# Reshaping a minibinder's interface with acetylpolyamine amidohydrolase

The target is acetylpolyamine amidohydrolase, an enzyme that removes acetyl groups from polyamines. The site lies mostly near its N-terminus, where helices and loops form a hydrophobic patch bordered by charged residues.

Target sequence: MLTYFHPDQSLHHPRTYFSRGRMRMPQEVPERAARLVAAAFAMGFPVREPDDFGIAPIAAVHDTHYLRFLETVHREWKAMPEDWGDEAMSNIFVREPNALRGVLAQAARHLADGSCPVGEHTWRAAYWSAQSALAAAAAVRDGAPAAYALCRPPGHHARVDAAGGFCYLNNAAIAAQALRARHARVAVLDTDMHHGQGIQEIFYARRDVLYVSIHGDPTNFYPAVAGFDDERGAGEGLGYNVNLPMPHGSSEAAFFERVDDALRELRRFAPDALVLSLGFDVYRDDPQSQVAVTTDGFGRLGHLIGALRLPTVIVQEGGYHIESLEANARSFFGGFGALRG

Starting 94-residue minibinder: GLTKKEVIENLEVIAKFLKILAKKKKEDGEDELAEKLEKIAEKVEKLVEKMKKDGDDSVRDEDAEELERLILNEGWADIRNSKKRNGYEVDEDN

Predicted starting complex, target first:
Amino acid sequence: MLTYFHPDQSLHHPRTYFSRGRMRMPQEVPERAARLVAAAFAMGFPVREPDDFGIAPIAAVHDTHYLRFLETVHREWKAMPEDWGDEAMSNIFVREPNALRGVLAQAARHLADGSCPVGEHTWRAAYWSAQSALAAAAAVRDGAPAAYALCRPPGHHARVDAAGGFCYLNNAAIAAQALRARHARVAVLDTDMHHGQGIQEIFYARRDVLYVSIHGDPTNFYPAVAGFDDERGAGEGLGYNVNLPMPHGSSEAAFFERVDDALRELRRFAPDALVLSLGFDVYRDDPQSQVAVTTDGFGRLGHLIGALRLPTVIVQEGGYHIESLEANARSFFGGFGALRG
Amino acid sequence: GLTKKEVIENLEVIAKFLKILAKKKKEDGEDELAEKLEKIAEKVEKLVEKMKKDGDDSVRDEDAEELERLILNEGWADIRNSKKRNGYEVDEDN
Repeated sequence: MLTYFHPDQSLHHPRTYFSRGRMRMPQEVPERAARLVAAAFAMGFPVREPDDFGIAPIAAVHDTHYLRFLETVHREWKAMPEDWGDEAMSNIFVREPNALRGVLAQAARHLADGSCPVGEHTWRAAYWSAQSALAAAAAVRDGAPAAYALCRPPGHHARVDAAGGFCYLNNAAIAAQALRARHARVAVLDTDMHHGQGIQEIFYARRDVLYVSIHGDPTNFYPAVAGFDDERGAGEGLGYNVNLPMPHGSSEAAFFERVDDALRELRRFAPDALVLSLGFDVYRDDPQSQVAVTTDGFGRLGHLIGALRLPTVIVQEGGYHIESLEANARSFFGGFGALRG
Repeated sequence: GLTKKEVIENLEVIAKFLKILAKKKKEDGEDELAEKLEKIAEKVEKLVEKMKKDGDDSVRDEDAEELERLILNEGWADIRNSKKRNGYEVDEDN
């Protein structure tokens, strides 16, 4: 499977984040990419640096003011007379639609929570993470049966104009939008532990991109503000957003019941191409997991999705149990490839 | 299997990535691991230059064996198997 990864994605090295009333050590670390690159090498995948598709495909998804903010905020943060630390963060929550001025107010607008610190290299790393998604989309558009965008930082929580949940640019939404140039109907399937509220927001009013997500019940669980089963799209997009929340503590068997429901929704939509937002954070021992997917379970997931025989872009999302990432990725790709090659 | 061109492309990505990771490990105070990663990256680069120059259409058996040793059996294996030295330990709330 063609695999895209730019080494500069590893330049994003967050030092802390704020969540649930505490400053925490980061879980979205460069070592995640090391384990996933090791999996791609062990699978015999061609690993390539993406081409630079420029900003225009990213701006097709994200607000241009947001993109400028991500590019400049760290420099502006470090230029403050007082030492505010090495990473831009906000503890202010904008409630007003006012014109917001200065780096503090812009951070309050564009950093949706405390889990998306912006360091010196965050923009460059996020940019190349999005270019990996664009390169994988270009390969599939040009006739590859599948491609892997080895994305980190991840993307599915990034909104049109806001970072959050370790995400800065919405890699999966960028890939899905790029596929629309030659694919009339694109499905995005999200199997990460967390609801991809950014993907949902971006496509909510559209019928040409279906979003289906299997995730933990977002009641008091990130993203907390979206992912409920009554969120079904808006306007022309009504019926093209499908949330399949799982109770916390759901078994692997219950997870696969949700997978079966999601595959049924995909078949009804009859997509021309698939984007898979793939998170390994549904793994039983993952620090973010609320369910019990096993390493063999990732192989079963890969097999079920591979059996759709759709042109597929696989976009890396979560997965924070460093010790198991290589084995879980190899299991998934082994299952995905079993009927396709 | 991978073509020789695809093997070279993989190794060019891996060498660049190992150098970046070595720098980050040094910043974290893991100097021994950083030095090992830098040395492996340099050996991978030398092997890539050899493969580009040898004029063969396929990867030579001796080069394939050296790749397996460098990538699977040395510093990359240490990164794969390290629970503490490559990142944070997971506490009970994560």

All structures and binding outcomes here are computed predictions, not experimental measurements. Each variant is built on the best design so far, called the parent sequence, and compared with it.

## 1. p.Ile14Leu

Ile14, in the binder's first helix, rests against target Phe41. Applied to this binder, p.Ile14Leu is predicted to benefit binding.

Leu14 keeps that contact. Binder Asn10 also reaches Phe41 and binder Ile20 meets target Leu11, while binder Ile71 and Leu72 leave Phe41. Moving the side chain's branch point may let the helix settle more comfortably. The substitution is carried forward.

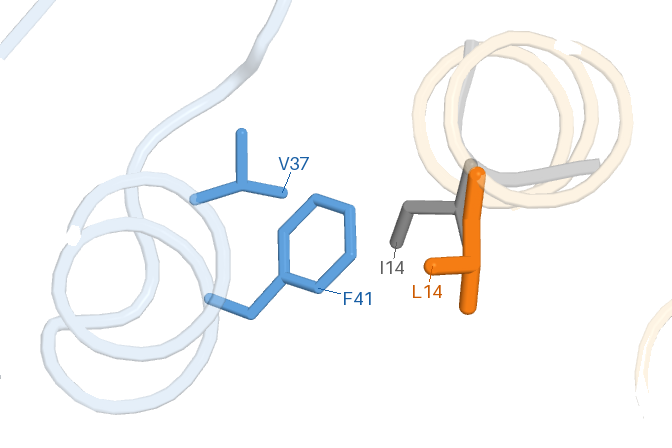
Binder p.Ile14Leu, with the old side chain in gray, the new one in orange, and target Val37 and Phe41 in blue. In every panel, a dashed line is a polar contact in that particular model; only those that persist from model to model count as bonds in the text.

## 2. p.Phe17Tyr and p.Asp93Gln

Binder Phe17, in helix 1, nestles among target Phe5, Ser10, Ala33, Ala34 and Val37, while binder loop residue Asp93 has no lasting contact. For this pair, the model expects binding to fall sharply.

Tyr17 hydrogen-bonds to the backbone of target Pro30 and Ala34 but loses Val37, and Gln93 remains unengaged. The largely nonpolar pocket probably accommodates a hydroxyl poorly, although neither substitution is tested alone.

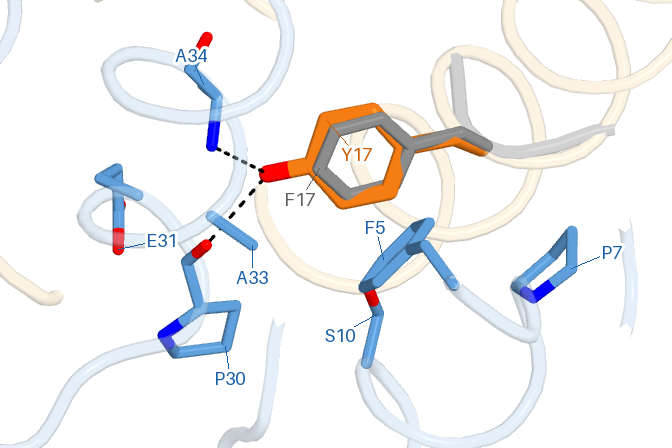
Binder p.Phe17Tyr among target Phe5, Ser10, Pro30, Ala33 and Ala34.

## 3. p.Asn10Leu and p.Leu21Tyr

In helix 1, binder Asn10 hydrogen-bonds to the backbone of target Phe45 and Val47, and binder Leu21 grazes target Pro30 and Ala34. The predicted interface with both substitutions is far worse than that of the parent sequence.

Leu10 has only a backbone-to-backbone bond with Val47, and Tyr21 bonds to target Glu31. Binder Leu14 and Phe17 both lose hydrophobic contacts. Removing the amide may unseat the helix, or the bulky tyrosine may displace it.

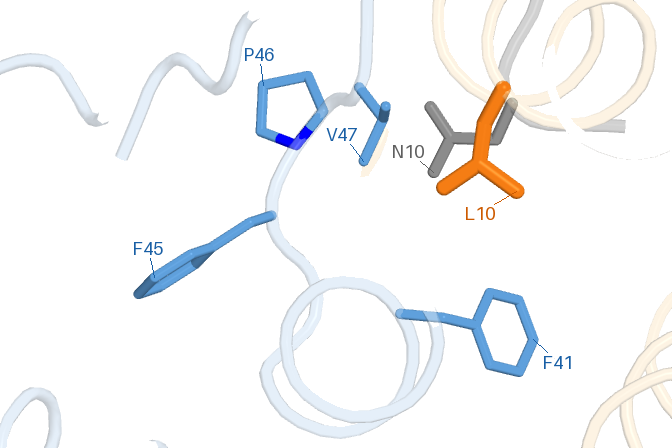
Binder p.Asn10Leu beside target Phe41, Phe45, Pro46 and Val47.

## 4. p.Glu6Leu and p.Asp28Tyr

Near opposite ends of helix 1, binder Glu6 and Asp28 form salt bridges with target Arg48 and Arg15, respectively. Together, these substitutions are predicted to be detrimental to binding.

Leu6 touches target Pro46, while Tyr28 lies against target His13 and Arg15 and bonds to the His13 backbone. Both salt bridges disappear, and the new packing apparently fails to compensate.

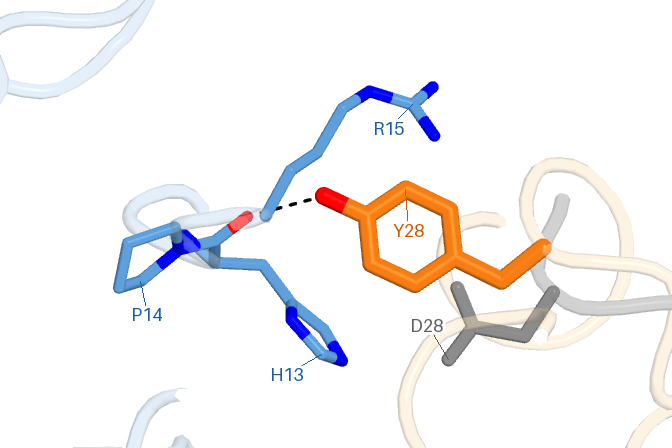
Binder p.Asp28Tyr beside target His13, Pro14 and Arg15.

## 5. p.Val90Trp

Val90, in the binder's C-terminal loop, brushes target Met23. For p.Val90Trp, the model expects binding to hold.

The tryptophan finds no stable partner, so its large ring probably buries little extra surface. The parent sequence is retained.

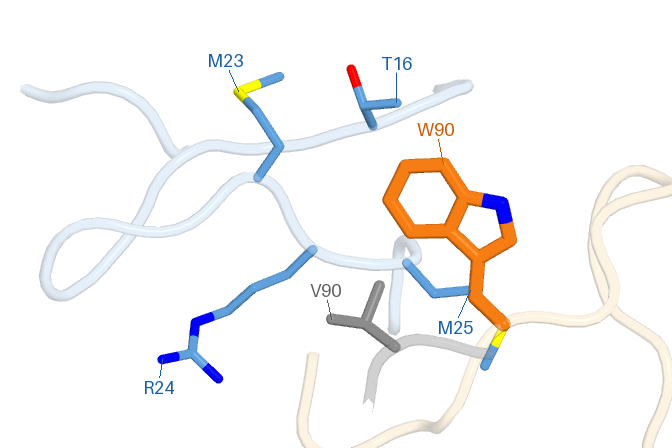
Binder p.Val90Trp near target Thr16, Met23, Arg24 and Met25, with the old binder overlaid on the new pose.

## 6. p.Lys24Asn

Binder Lys24, in helix 1, lies against target His13 and Pro30. The modelled interface with p.Lys24Asn is likely better than that of the parent sequence.

Asn24 keeps the His13 contact and hydrogen-bonds to the backbone of target Ser10. The pose shifts, and binder Arg85 meets target Glu31. A shorter, uncharged side chain may fit this spot more easily than lysine. The substitution joins the parent sequence.

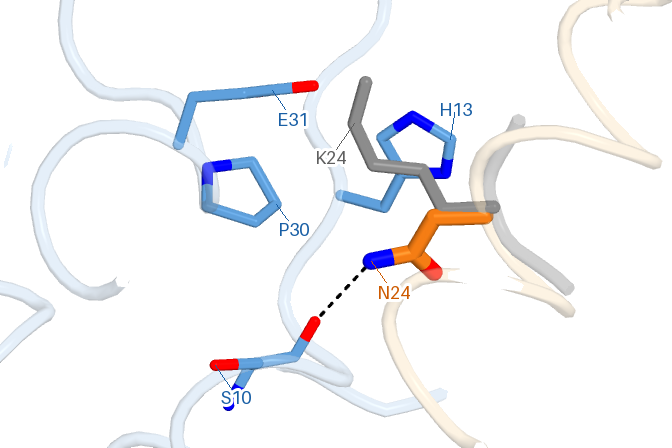
Binder p.Lys24Asn among target Ser10, His13, Pro30 and Glu31.

## 7. p.Glu6Ile and p.Lys25Arg

Binder Glu6 touches target Pro46 and pairs with Arg48, while binder Lys25, also in helix 1, pairs with target Glu31. These substitutions are predicted to weaken binding.

Arg25 preserves its salt bridge, but Ile6 retains only Pro46, from which binder Leu2 and Asn10 withdraw. As in variant 4, losing the charge pair with Arg48 is a plausible cause, though neither variant isolates it.

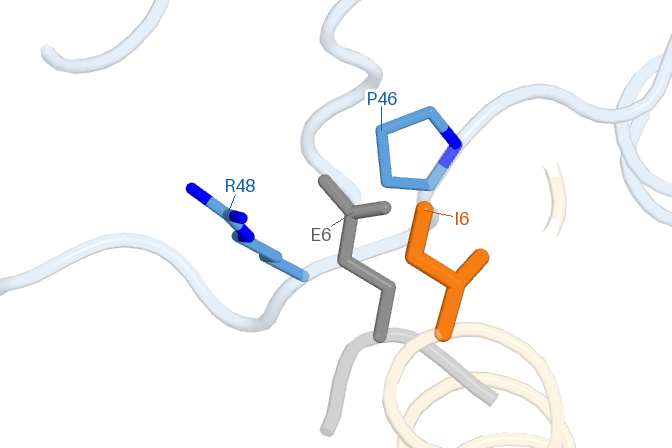
Binder p.Glu6Ile beside target Pro46 and Arg48.

## 8. p.Asp28Thr and p.Tyr88Met

Binder Asp28 bonds to target His13 and Arg15 but sits near the like-charged Glu31. Binder loop residue Tyr88 skims target Gln27, Pro287 and Tyr320. For this pair, the model expects little change in binding.

Thr28 makes only glancing contacts, Met88 meets target Met25, and binder Glu27 takes over the salt bridge to Arg15. That handover may offset the lost aspartate. Neither substitution is kept.

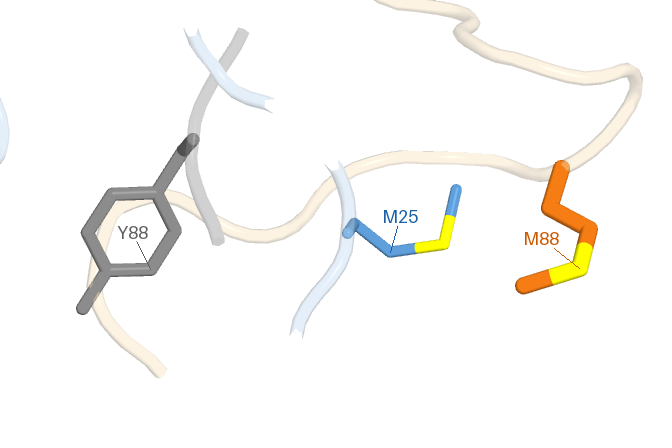
Binder p.Tyr88Met near target Met25, with the old binder overlaid on the new pose.

## 9. p.Glu89Lys

Binder loop residue Glu89 lightly touches target Arg24. With p.Glu89Lys, the predicted interface is about equal to that of the parent sequence.

Lys89 has no persistent contact, although binder Tyr88 gains a hydrogen bond to target Glu323. Position 89 seems too loosely engaged for its charge to matter, and glutamate stays.

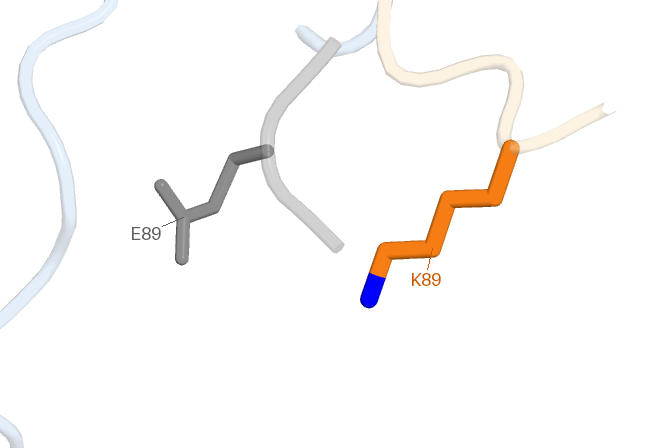
Binder p.Glu89Lys, with the old binder overlaid on the new pose and no target residue near enough to draw.

## 10. p.Val13Leu and p.Glu89Gln

Binder Val13, in helix 1, sits against target Val47 and Arg48, while binder Glu89 grazes target Arg24. Applied together, the substitutions are predicted to be neutral for binding.

Leu13 additionally reaches target Phe5 and Pro7, and Gln89 stays free. Meanwhile, binder Arg80 approaches target Arg35, so repulsion may cancel the extra packing. The parent sequence stands.

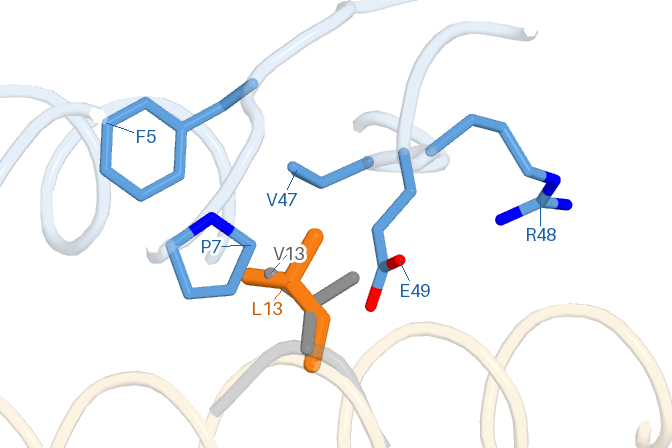
Binder p.Val13Leu among target Phe5, Pro7, Val47 and Arg48.

## 11. p.Asp28Gln

Binder Asp28 hydrogen-bonds to target His13 and pairs with Arg15, close to Glu31. For p.Asp28Gln, the model expects binding to stay level.

The pose shifts, and Gln28 keeps only the His13 bond. Removing the charge sacrifices an attraction but also relieves a repulsion, and the two may balance. Aspartate is retained.

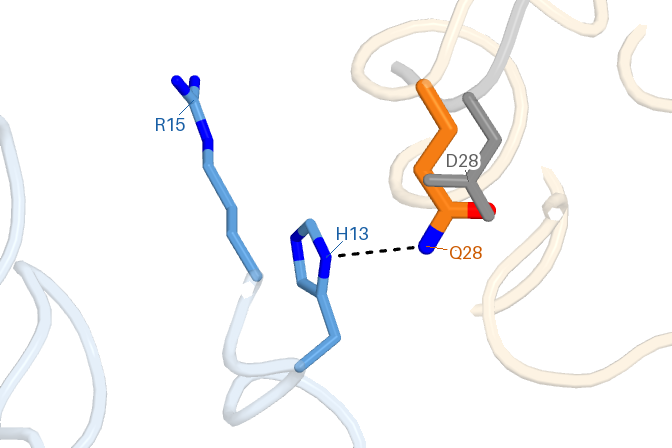
Binder p.Asp28Gln beside target His13 and Arg15.

## 12. p.Asn24Val

Binder Asn24 touches target His13 and bonds to the Ser10 backbone. The computed interface with p.Asn24Val roughly matches that of the parent sequence.

Val24 contacts target His13 and Pro30 without the hydrogen bond. This suggests that the gain in variant 6 owes more to replacing a long, charged lysine than to that particular bond. Asparagine stays.

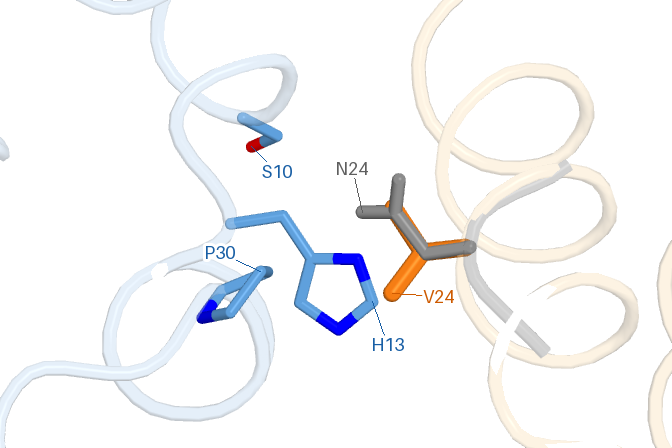
Binder p.Asn24Val among target Ser10, His13 and Pro30.

## 13. p.Asn81Ile

Binder loop residue Asn81 just reaches target Arg35. Applied here, p.Asn81Ile is predicted to leave binding about the same.

The pose shifts, but Ile81 finds no steady contact. Hydrophobicity alone appears to offer little at this position, and the substitution is set aside.

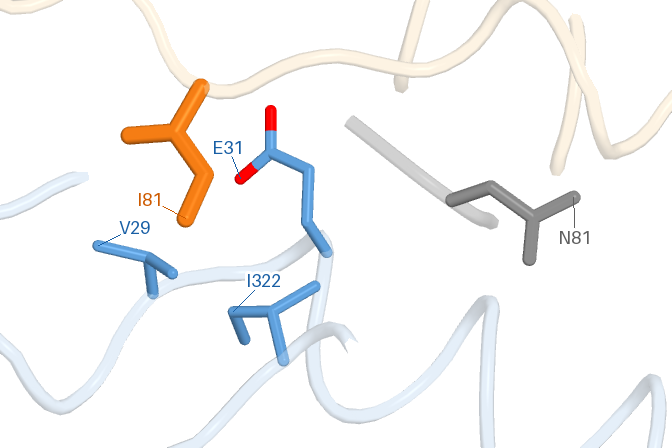
Binder p.Asn81Ile near target Val29, Glu31 and Ile322, with the old binder overlaid on the new pose.

## 14. p.Ile71Thr and p.Asn81Pro

Binder Ile71, in helix 3, has no stable target contact in the parent sequence, and binder Asn81 only brushes target Arg35. For this pair, the model expects binding to rise.

In a shifted pose, Thr71 meets target Phe41, and Pro81 settles against target Val29, Glu31 and Ile322. Binder Leu72 also reaches target Phe41 and Ala42. Proline may stiffen the loop while the smaller threonine lets helix 3 approach, but their contributions cannot be separated. Both are carried forward.

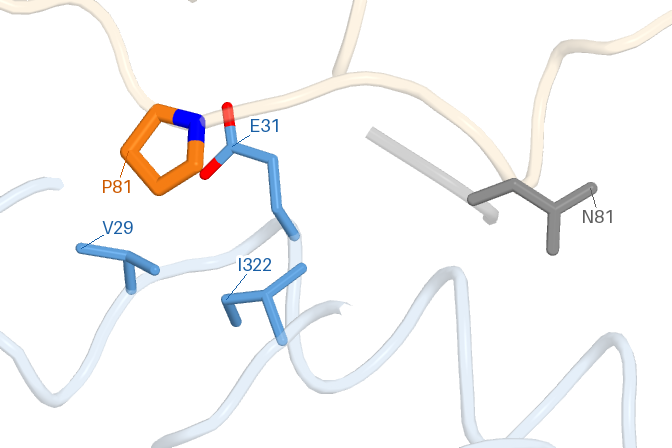
Binder p.Asn81Pro near target Val29, Glu31 and Ile322, with the old binder overlaid on the new pose.

## 15. p.Leu72Lys

Binder Leu72, in helix 3, now leans on target Phe41 and Ala42. The predicted interface with p.Leu72Lys is on a par with that of the parent sequence.

Lys72 loses both contacts and gains none, so the contacts do not explain this tolerance. Leucine is retained.

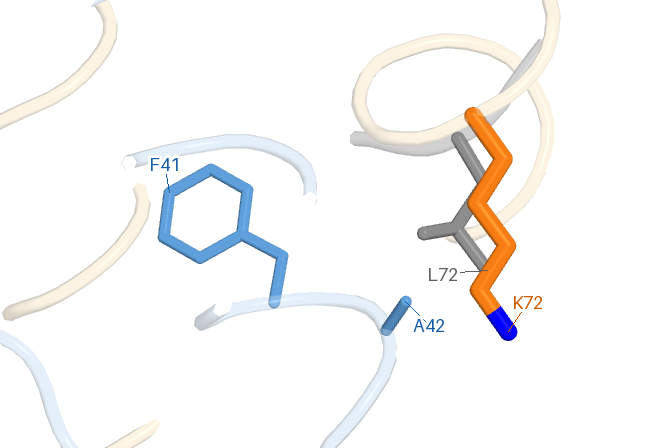
Binder p.Leu72Lys beside target Phe41 and Ala42.

## The resulting design and the target's preferences

The best design is variant 14, carrying p.Ile14Leu, p.Lys24Asn, p.Ile71Thr and p.Asn81Pro. It is predicted to bind far better than the starting design, with a confidently modelled interface.

Final sequence: GLTKKEVIENLEVLAKFLKILAKNKKEDGEDELAEKLEKIAEKVEKLVEKMKKDGDDSVRDEDAEELERLTLNEGWADIRPSKKRNGYEVDEDN

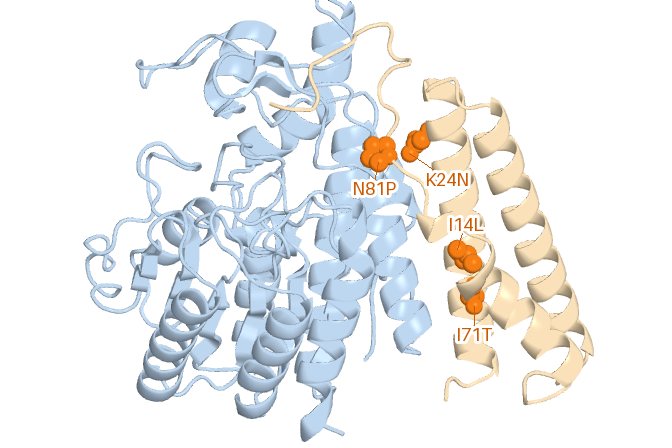
The final complex, with the target in pale blue, the binder in pale orange, and side chains that differ from the start as orange spheres.

The predictions favor an interface carried by binder helix 1. Its center has leucine at 14 against target Phe41 and phenylalanine at 17 in the pocket around target Ala34. Polar anchors flank it: binder Asn10 bonds to the target backbone, and binder Glu6 and Lys25 pair with target Arg48 and Glu31. Binder position 24 suits a compact, uncharged residue such as asparagine or valine. Beyond this helix, Thr71 and Pro81 are favored as a pair.

The predictions argue against lysine at binder position 24 and, from paired substitutions only, against tyrosine at 17, leucine at 10 with tyrosine at 21, and hydrophobic residues at 6. Positions 13, 28, 72 and 88 to 90 tolerate some change without predicted gain, so an added contact is not in itself a sign of a better design.